The target is the manganese transport regulator from Eubacteriales.

Target sequence: MEKLSAAMENYLKTIYSICRFNTMTHVSEIAAKMNLSKASVCRATDILSDKGLSRKDKYRDLSFTAEGLYQAELISNKYDIIQTFLNEVLDVDPSVAEKDACSFEHSISLKSLQSMKHCIKNNKMDETVRKKSEQF

Starting binder sequence: MKEEKIEEIEKELEELKKEDLDVKSKALVAALNRALDVIELSDDEEERRETIDHVYQKLKEALEEEGVDKKRLEKFEKIFEKLVEVYEE

Backbone model:
Amino acid sequence: MEKLSAAMENYLKTIYSICRFNTMTHVSEIAAKMNLSKASVCRATDILSDKGLSRKDKYRDLSFTAEGLYQAELISNKYDIIQTFLNEVLDVDPSVAEKDACSFEHSISLKSLQSMKHCIKNNKMDETVRKKSEQF
Amino acid sequence: MKEEKIEEIEKELEELKKEDLDVKSKALVAALNRALDVIELSDDEEERRETIDHVYQKLKEALEEEGVDKKRLEKFEKIFEKLVEVYEE
Repeated sequence: MEKLSAAMENYLKTIYSICRFNTMTHVSEIAAKMNLSKASVCRATDILSDKGLSRKDKYRDLSFTAEGLYQAELISNKYDIIQTFLNEVLDVDPSVAEKDACSFEHSISLKSLQSMKHCIKNNKMDETVRKKSEQF
Repeated sequence: MKEEKIEEIEKELEELKKEDLDVKSKALVAALNRALDVIELSDDEEERRETIDHVYQKLKEALEEEGVDKKRLEKFEKIFEKLVEVYEE
């Protein structure tokens, strides 16, 4: 798969967040969530469809293809790991951590993500041990 | 042990990633891997529950498709069952 632009990956992540219980979304929902014009979203979703990542019906309802869902799962997982690391390990404010995670997710290496996961796990273990020892 | 179940799930998912998977199977592996990470790493119970529901829905959709690789789908189902056990502990 050719590497997607940062903008396209942000669209995939946003569509994924909307579609968790529904199989479809609409350009207006995406535009509202991203605070963008319907025209911009319509062109972006046309690009996603041309790349084989989504499908549109004649009512402009959008759904993922299997490839689109695969890519959305990957980018959403990267986002979750980075956001959690910044917030819980580095104590970055949640709103800042979300913004920075959106910026980093497009370029971060798998090795860096794996290291972040280990730091998060170790941080949770360390907090548990620390709380128990503080009670005595 | 919950930690032993997590390690077992991780190993099984890594082994599946080494197979020559079709795109639908790749999406299921990615969904299961993400769900494990969310359950392990997130303190947000709503997020944890929604992640389980998401994987359940995708697995249910895969079961209803014609021509599905039933042996591979059984592997995904067993991994999901372990994931639910981890979530409920």

All structures, and all effects of mutations on binding, are computed rather than measured.

## Round 1

Mutating alanine 30 to valine and asparagine 33 to phenylalanine, both in binder helix 2, is predicted to weaken binding greatly relative to the starting design, which serves as the reference. Ala30 lies against target Tyr70 and Glu73, whereas Asn33 has no steady partner. The variant cannot be placed reliably on the target, possibly because the added bulk holds the helix away. Neither mutation is kept.

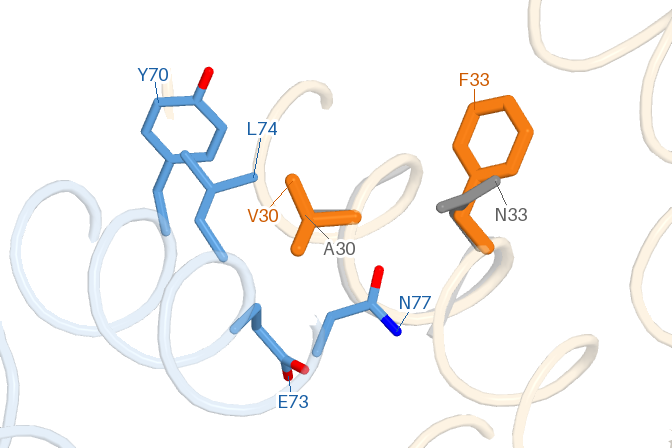
Binder Val30 and Phe33 overlaid on the reference pose near target Tyr70, Glu73, Leu74 and Asn77, with old side chains gray, new ones orange and target residues blue. Throughout, dashed lines are the polar contacts of just the one model drawn; the text goes by what most predictions agree on, which may be fewer bonds.

## Round 2

Changing lysine 26 to arginine and leucine 41 to proline in binder helix 2 is computed to be highly unfavorable. In the reference, Lys26 rests on target Tyr70, while Leu41 contacts target Lys117, Ile120 and Lys121 and makes a backbone hydrogen bond to Lys124. No dependable binding mode emerges for the variant. Proline could both remove packing and distort the helix, although its effect is not isolated.

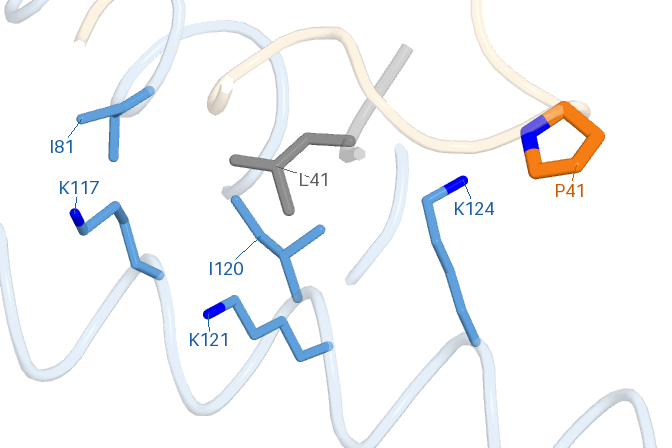
Leucine 41 to proline, overlaid on the reference pose beside target Lys117, Ile120, Lys121 and Lys124.

## Round 3

Leucine 41 to lysine in binder helix 2, with aspartate 53 to proline in helix 3, is predicted to destabilize the complex severely. The variant's position is uncertain, so only the old contacts offer clues. Lysine would bring a positive charge among the target lysines around Ile120, and proline may disrupt helix 3 where Asp53 meets target Phe21.

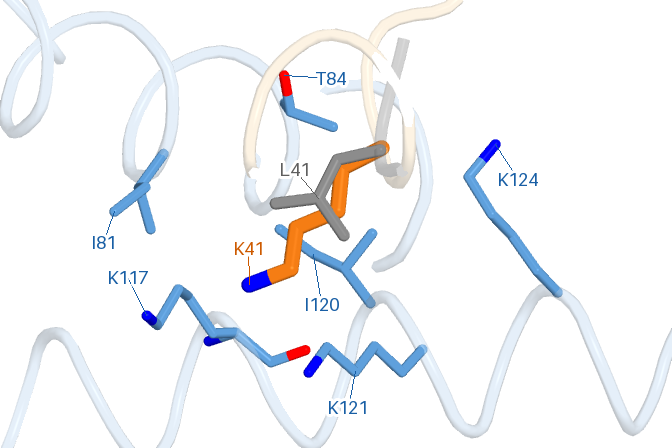
Leucine 41 to lysine, superimposed on the reference pose with target Lys117, Ile120, Lys121 and Lys124.

## Round 4

Mutating lysine 24 to leucine and glutamate 40 to asparagine in binder helix 2 sharply weakens predicted binding. Lys24 originally touches target Ala66, and Glu40 forms a salt bridge with target Lys121. Neutral asparagine cannot preserve that charge pairing, which may help explain why no well-defined complex is obtained.

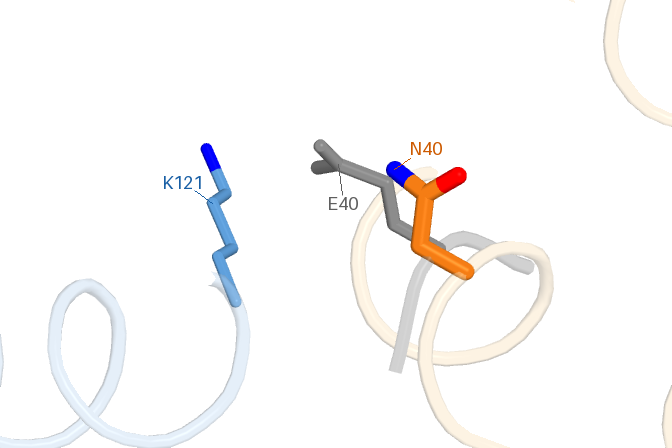
Glutamate 40 to asparagine, overlaid on the reference pose next to target Lys121.

## Round 5

Alanine 31 to histidine and arginine 34 to glutamine, in the middle of binder helix 2, are together computed to be very unfavorable. Ala31 sits against target Glu73. Binder Arg34 hydrogen-bonds to target Tyr16, lies along Ser76 and Asn77, and pairs with Asp80. The variant has no reliable placement, plausibly because glutamine lacks the reach and charge of arginine, though the histidine may also contribute.

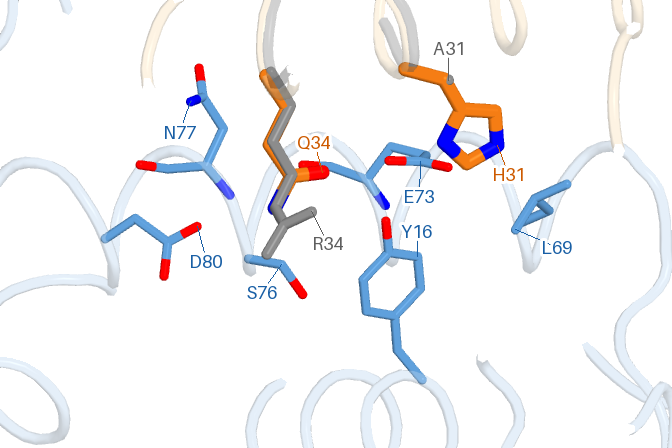
Binder His31 and Gln34 on the reference pose, with target Tyr16, Glu73, Asn77 and Asp80.

## Round 6

Changing lysine 24 to proline and aspartate 37 to arginine in binder helix 2 is predicted to weaken binding greatly. Lys24 contacts target Ala66, while Asp37 hydrogen-bonds to target Asn77 and forms a salt bridge with Lys117. The new contacts cannot be assigned with confidence. Arginine may repel that target lysine, and proline may disturb the start of the helix.

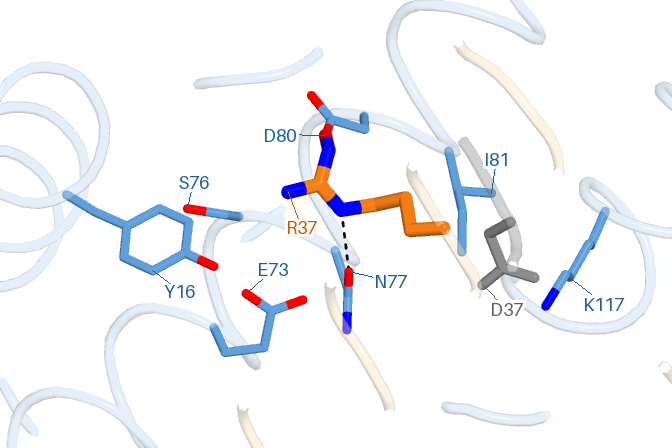
Aspartate 37 to arginine, shown with target Asn77, Asp80, Ile81 and Lys117.

## Round 7

With valine 23 to tryptophan and alanine 31 to lysine in binder helix 2, the complex is predicted to be far less stable. Val23 fits against target Ala66 and Glu67, where an indole ring may be too large. Binder Lys31 could in principle pair with target Glu73, but no trustworthy arrangement of the chains supports this.

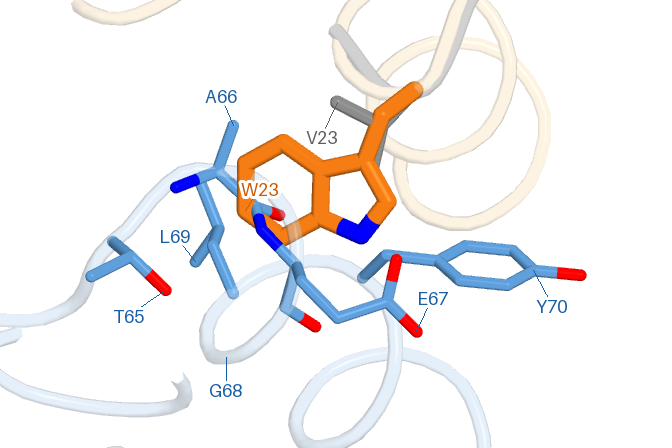
Valine 23 to tryptophan, laid onto the reference pose near target Ala66, Glu67 and Tyr70.

## Round 8

Valine 23 to serine with alanine 30 to arginine, again in binder helix 2, is computed to be strongly unfavorable. Serine offers target Ala66 less nonpolar surface, and arginine must fit where only a methyl group met target Tyr70 and Glu73. Crowding is a plausible cause, but the variant's binding mode is unresolved. The starting design remains the reference.

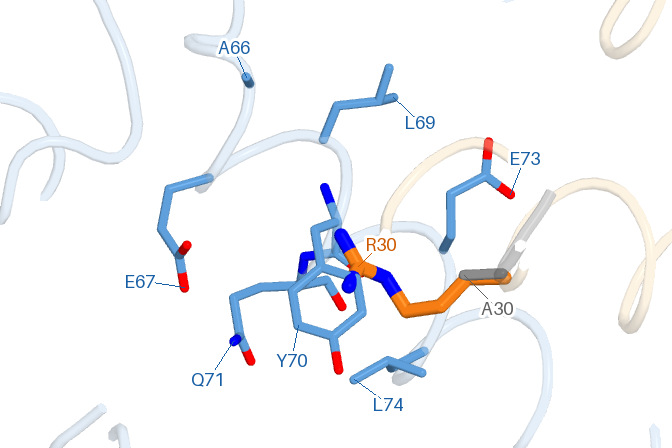
Alanine 30 to arginine, overlaid on the reference pose with target Tyr70, Glu73 and Leu74.

## Round 9

Mutating leucine 41 to isoleucine in binder helix 2 and threonine 51 to arginine in helix 3 is predicted to strengthen binding greatly. Ile41 retains the contact with target Ile120 and the backbone hydrogen bond to Lys124, but exchanges Lys117 and Lys121 for Ile81 and Thr84. Its β-branched shape may suit this less polar patch. Binder position 51 has no steady target contact before or after.

Elsewhere, binder Asn33 gains a hydrogen bond to target Asn77, and binder Val38 meets target Asp80. Binder Arg34 leaves target Tyr16 and adds a salt bridge with Glu73, while binder Lys24 loses its packing against target Ala66. The contacts point toward Ile41, but neither mutation is tested alone. Both enter the reference.

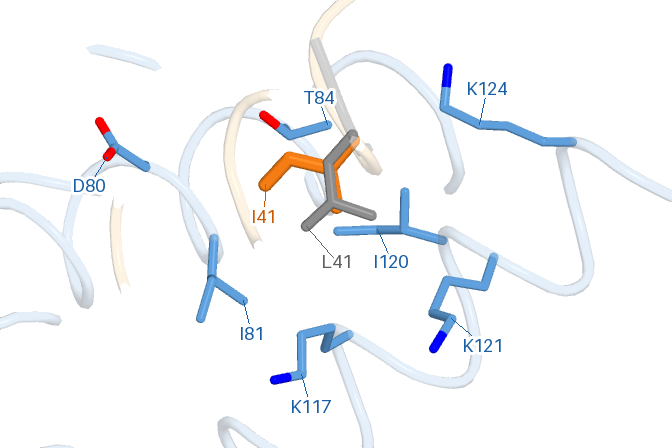
Leucine 41 to isoleucine, shown with target Ile81, Thr84, Ile120 and Lys124.

## Round 10

The binder receives valine 23 to serine in helix 2, histidine 54 to tyrosine and glutamine 57 to phenylalanine in helix 3, and arginine 72 to lysine in helix 4. The set is predicted to destabilize the complex markedly and is not kept.

Ser23 adds a hydrogen bond to target Glu67. Tyr54 keeps the histidine's hydrogen bond to target Tyr16, loses the one to Glu73 and gains contact with Phe21. Binder Phe57 touches target Phe21 as the glutamine did, and position 72 stays out of the interface. These modest changes do not explain so large a decline.

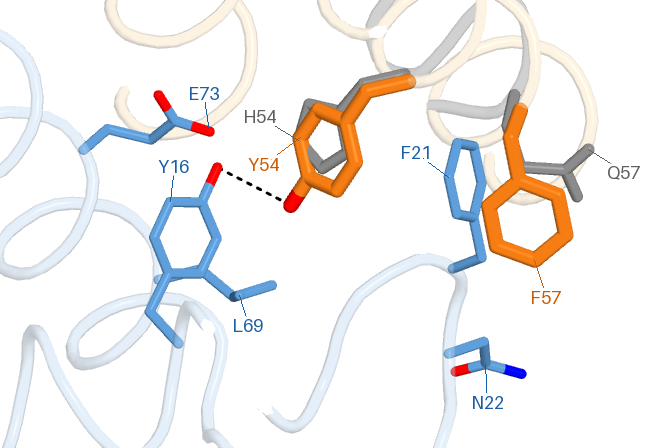
Histidine 54 to tyrosine and glutamine 57 to phenylalanine, with target Tyr16, Phe21 and Glu73.

## Round 11

Alanine 27 to valine in binder helix 2, with aspartate 43 to glutamate in the following loop, is computed to be highly unfavorable. Ala27 nestles against target Leu69 and Tyr70, while Asp43 pairs with target Lys124 close to the like-charged Glu88. The variant does not dock convincingly. Valine may crowd the first site, and the longer glutamate may upset the balance of charges at the second.

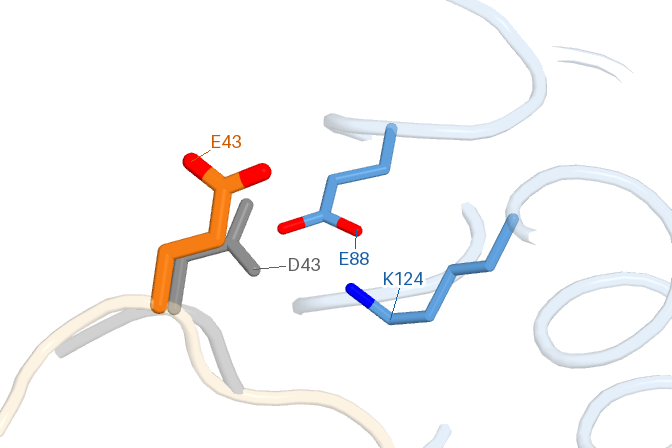
Aspartate 43 to glutamate, superimposed on the reference pose with target Glu88 and Lys124.

## Round 12

Changing aspartate 37 to asparagine in binder helix 2 and lysine 58 to arginine in helix 3 is predicted to stabilize the complex. Asn37 keeps the hydrogen bond to target Asn77 and replaces the salt bridge to Lys117 with a hydrogen bond. Binder Glu10 and Glu40 now pair with that lysine, which may make a charge at position 37 dispensable. Either side chain at 58 only grazes the target near Leu69.

Binder His54 also gains contact with target Phe21, whereas binder Glu10, Asn33 and Val38 lose their links to target Lys121, Asn77 and Asp80, respectively. Both mutations are carried forward.

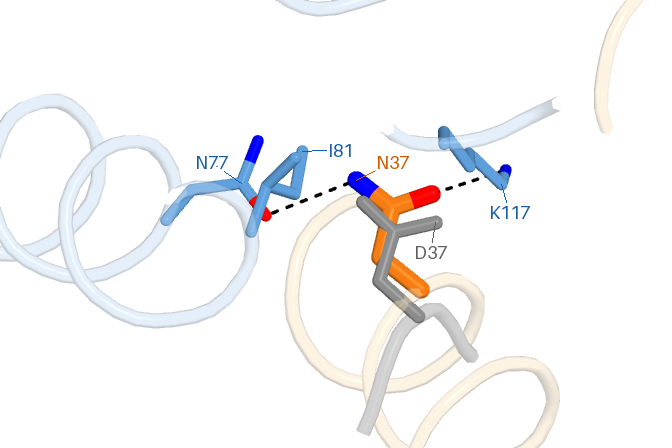
Aspartate 37 to asparagine, shown with target Asn77, Ile81 and Lys117.

## Round 13

This round combines alanine 27 to lysine and glutamate 40 to lysine in binder helix 2, aspartate 43 to glutamate in the loop, and glutamate 47 to aspartate in helix 3. Binding is predicted to weaken greatly, and no credible complex results. Lys40 would replace salt bridges to target Lys117 and Lys121 with likely repulsion, and Lys27 may not fit against target Leu69 and Tyr70. The other two mutations leave negative charges near target Glu88 and Asp80.

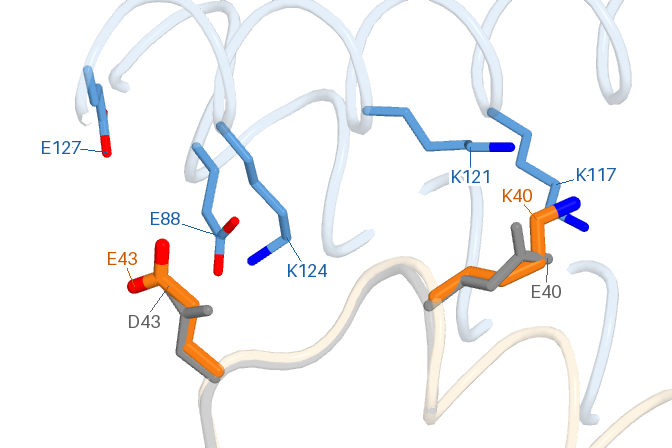
Binder Lys40 and Glu43 on the reference pose, with target Glu88, Lys117, Lys121 and Lys124.

## Round 14

Valine 23 to asparagine, lysine 24 to arginine and asparagine 37 to histidine in binder helix 2, plus arginine 58 to lysine in helix 3, are computed to be very unfavorable. Asn23 retains target Ala66 but not Glu67, and binder positions 24 and 58 make little or no contact. His37 leaves target Lys117, lying against Asn77 and Ile81 and hydrogen-bonding to Asp80.

The binder also shifts: its Lys17 and Val29 replace Lys26 and Ala27 on target Tyr70, and Ala27 loses target Leu69. This displacement may underlie the decline.

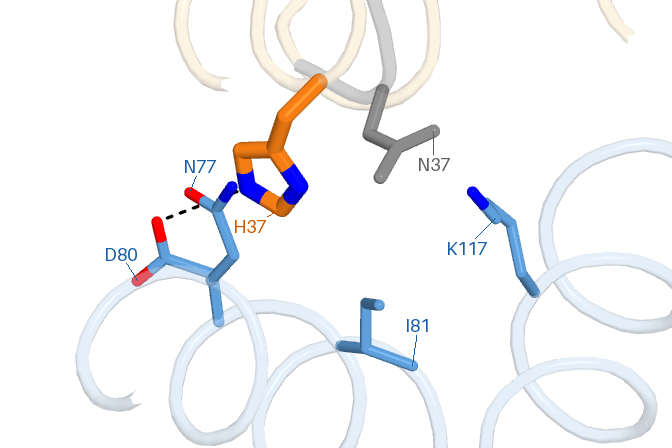
Asparagine 37 to histidine, shown with target Asn77, Asp80, Ile81 and Lys117.

## Round 15

The binder mutations are glutamate 3 to glutamine in helix 1, valine 23 to isoleucine and alanine 31 to methionine in helix 2, and serine 42 to threonine in the loop. Together they are computed to be roughly neutral, so the reference is unchanged.

Ile23 additionally reaches target Tyr70, Met31 rests on target Glu73 as alanine did, and Thr42 still only brushes target Lys124. Losses may offset the extra packing, including the salt bridge from binder Glu3 to target Lys121 and the backbone hydrogen bond from binder Ile41 to target Lys124.

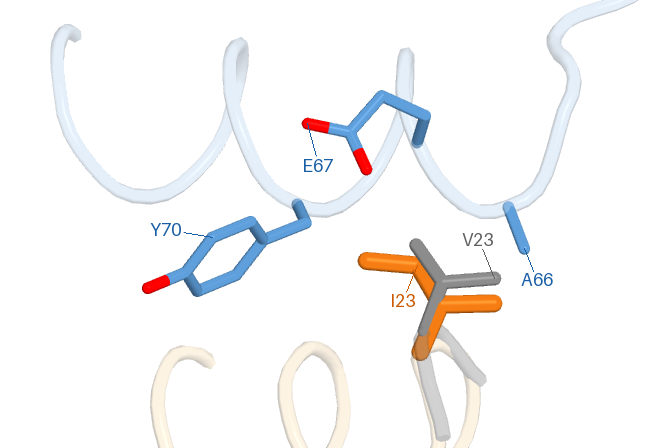
Valine 23 to isoleucine, shown with target Ala66, Glu67 and Tyr70.

## Round 16

Valine 23 to serine and alanine 31 to methionine in binder helix 2, with histidine 54 to tyrosine and glutamine 57 to phenylalanine in helix 3, are predicted to strengthen binding. Ser23 hydrogen-bonds to target Glu67, and Met31 spans target Leu69 and Glu73. Tyr54 keeps target Tyr16 and Phe21 and adds Arg20, while Phe57 brings a second ring against Phe21. Target Glu73 loses binder His54 and Ala30 as partners but gains a salt bridge with binder Arg51.

Three of these mutations also appear in the unfavorable set of round 10. Their value seems to depend on context, since the binder now has Met31, Asn37 and Arg58 and retains Arg72. All four enter the reference.

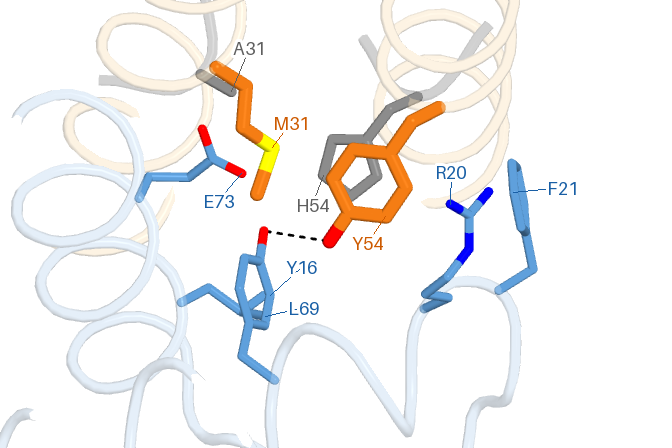
Histidine 54 to tyrosine and alanine 31 to methionine, with target Tyr16, Arg20, Phe21, Leu69 and Glu73.

## Round 17

Mutating arginine 34 to leucine and isoleucine 41 to methionine in binder helix 2 is predicted to destabilize the complex severely. The variant cannot be positioned with confidence. Leucine cannot form the arginine's salt bridges to target Glu73 and Asp80, and flexible methionine may fit target Ile81, Thr84 and Ile120 less snugly.

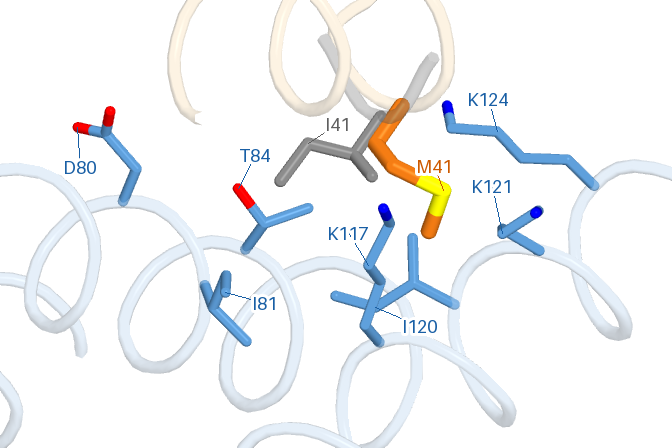
Isoleucine 41 to methionine, overlaid on the reference pose with target Ile81, Thr84 and Ile120.

## Round 18

Isoleucine 41 to glutamate in binder helix 2, with phenylalanine 57 to tyrosine in helix 3, is computed to be strongly unfavorable. No reliable interface is found. Tyrosine preserves the ring that meets target Phe21, so the likelier cause is the cost of placing a carboxylate against target Ile81 and Ile120.

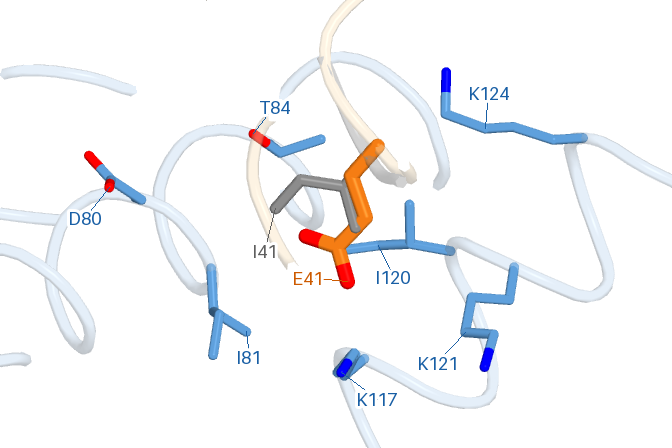
Isoleucine 41 to glutamate, laid onto the reference pose with target Asp80, Ile81, Thr84 and Ile120.

## Final design and target preferences

The best design is that of round 16, predicted to bind far more strongly than the starting binder. Its new residues are Ser23, Met31, Asn37, Ile41, Arg51, Tyr54, Phe57 and Arg58.

Final binder sequence: MKEEKIEEIEKELEELKKEDLDSKSKALVAMLNRALNVIEISDDEEERRERIDYVYFRLKEALEEEGVDKKRLEKFEKIFEKLVEVYEE

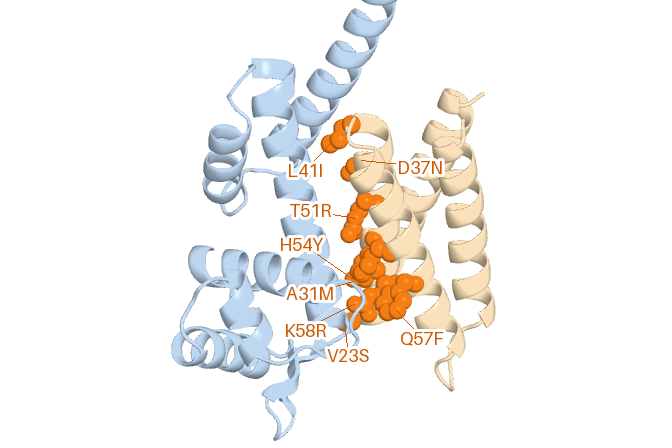
The final complex, with the target pale blue, the binder pale orange and side chains that differ from the start as orange spheres.

Because every round combines mutations, preferences at single positions are inferences. The predictions favor an interface carried mainly by binder helix 2, with small residues at 27 and 30 against target Tyr70 and a branched hydrophobic residue at 41 against target Ile81, Thr84 and Ile120. Between these sites, they favor arginine at 34 for target Glu73 and Asp80, and a compact hydrogen-bonding residue at 37 for target Asn77 and Lys117. Acidic residues at binder positions 10, 40 and 43 complement target Lys117, Lys121 and Lys124.

On helix 3, aromatic residues at 54 and 57 suit the target's Tyr16 and Phe21 patch, although they and binder Ser23 are favored only in the design that also has Met31, Asn37 and Arg58. The predictions argue against proline in the contacting helices, added bulk at 27 or 30, loss of the arginine at 34, positive charge at 37 or 40, and charge of either sign at 41.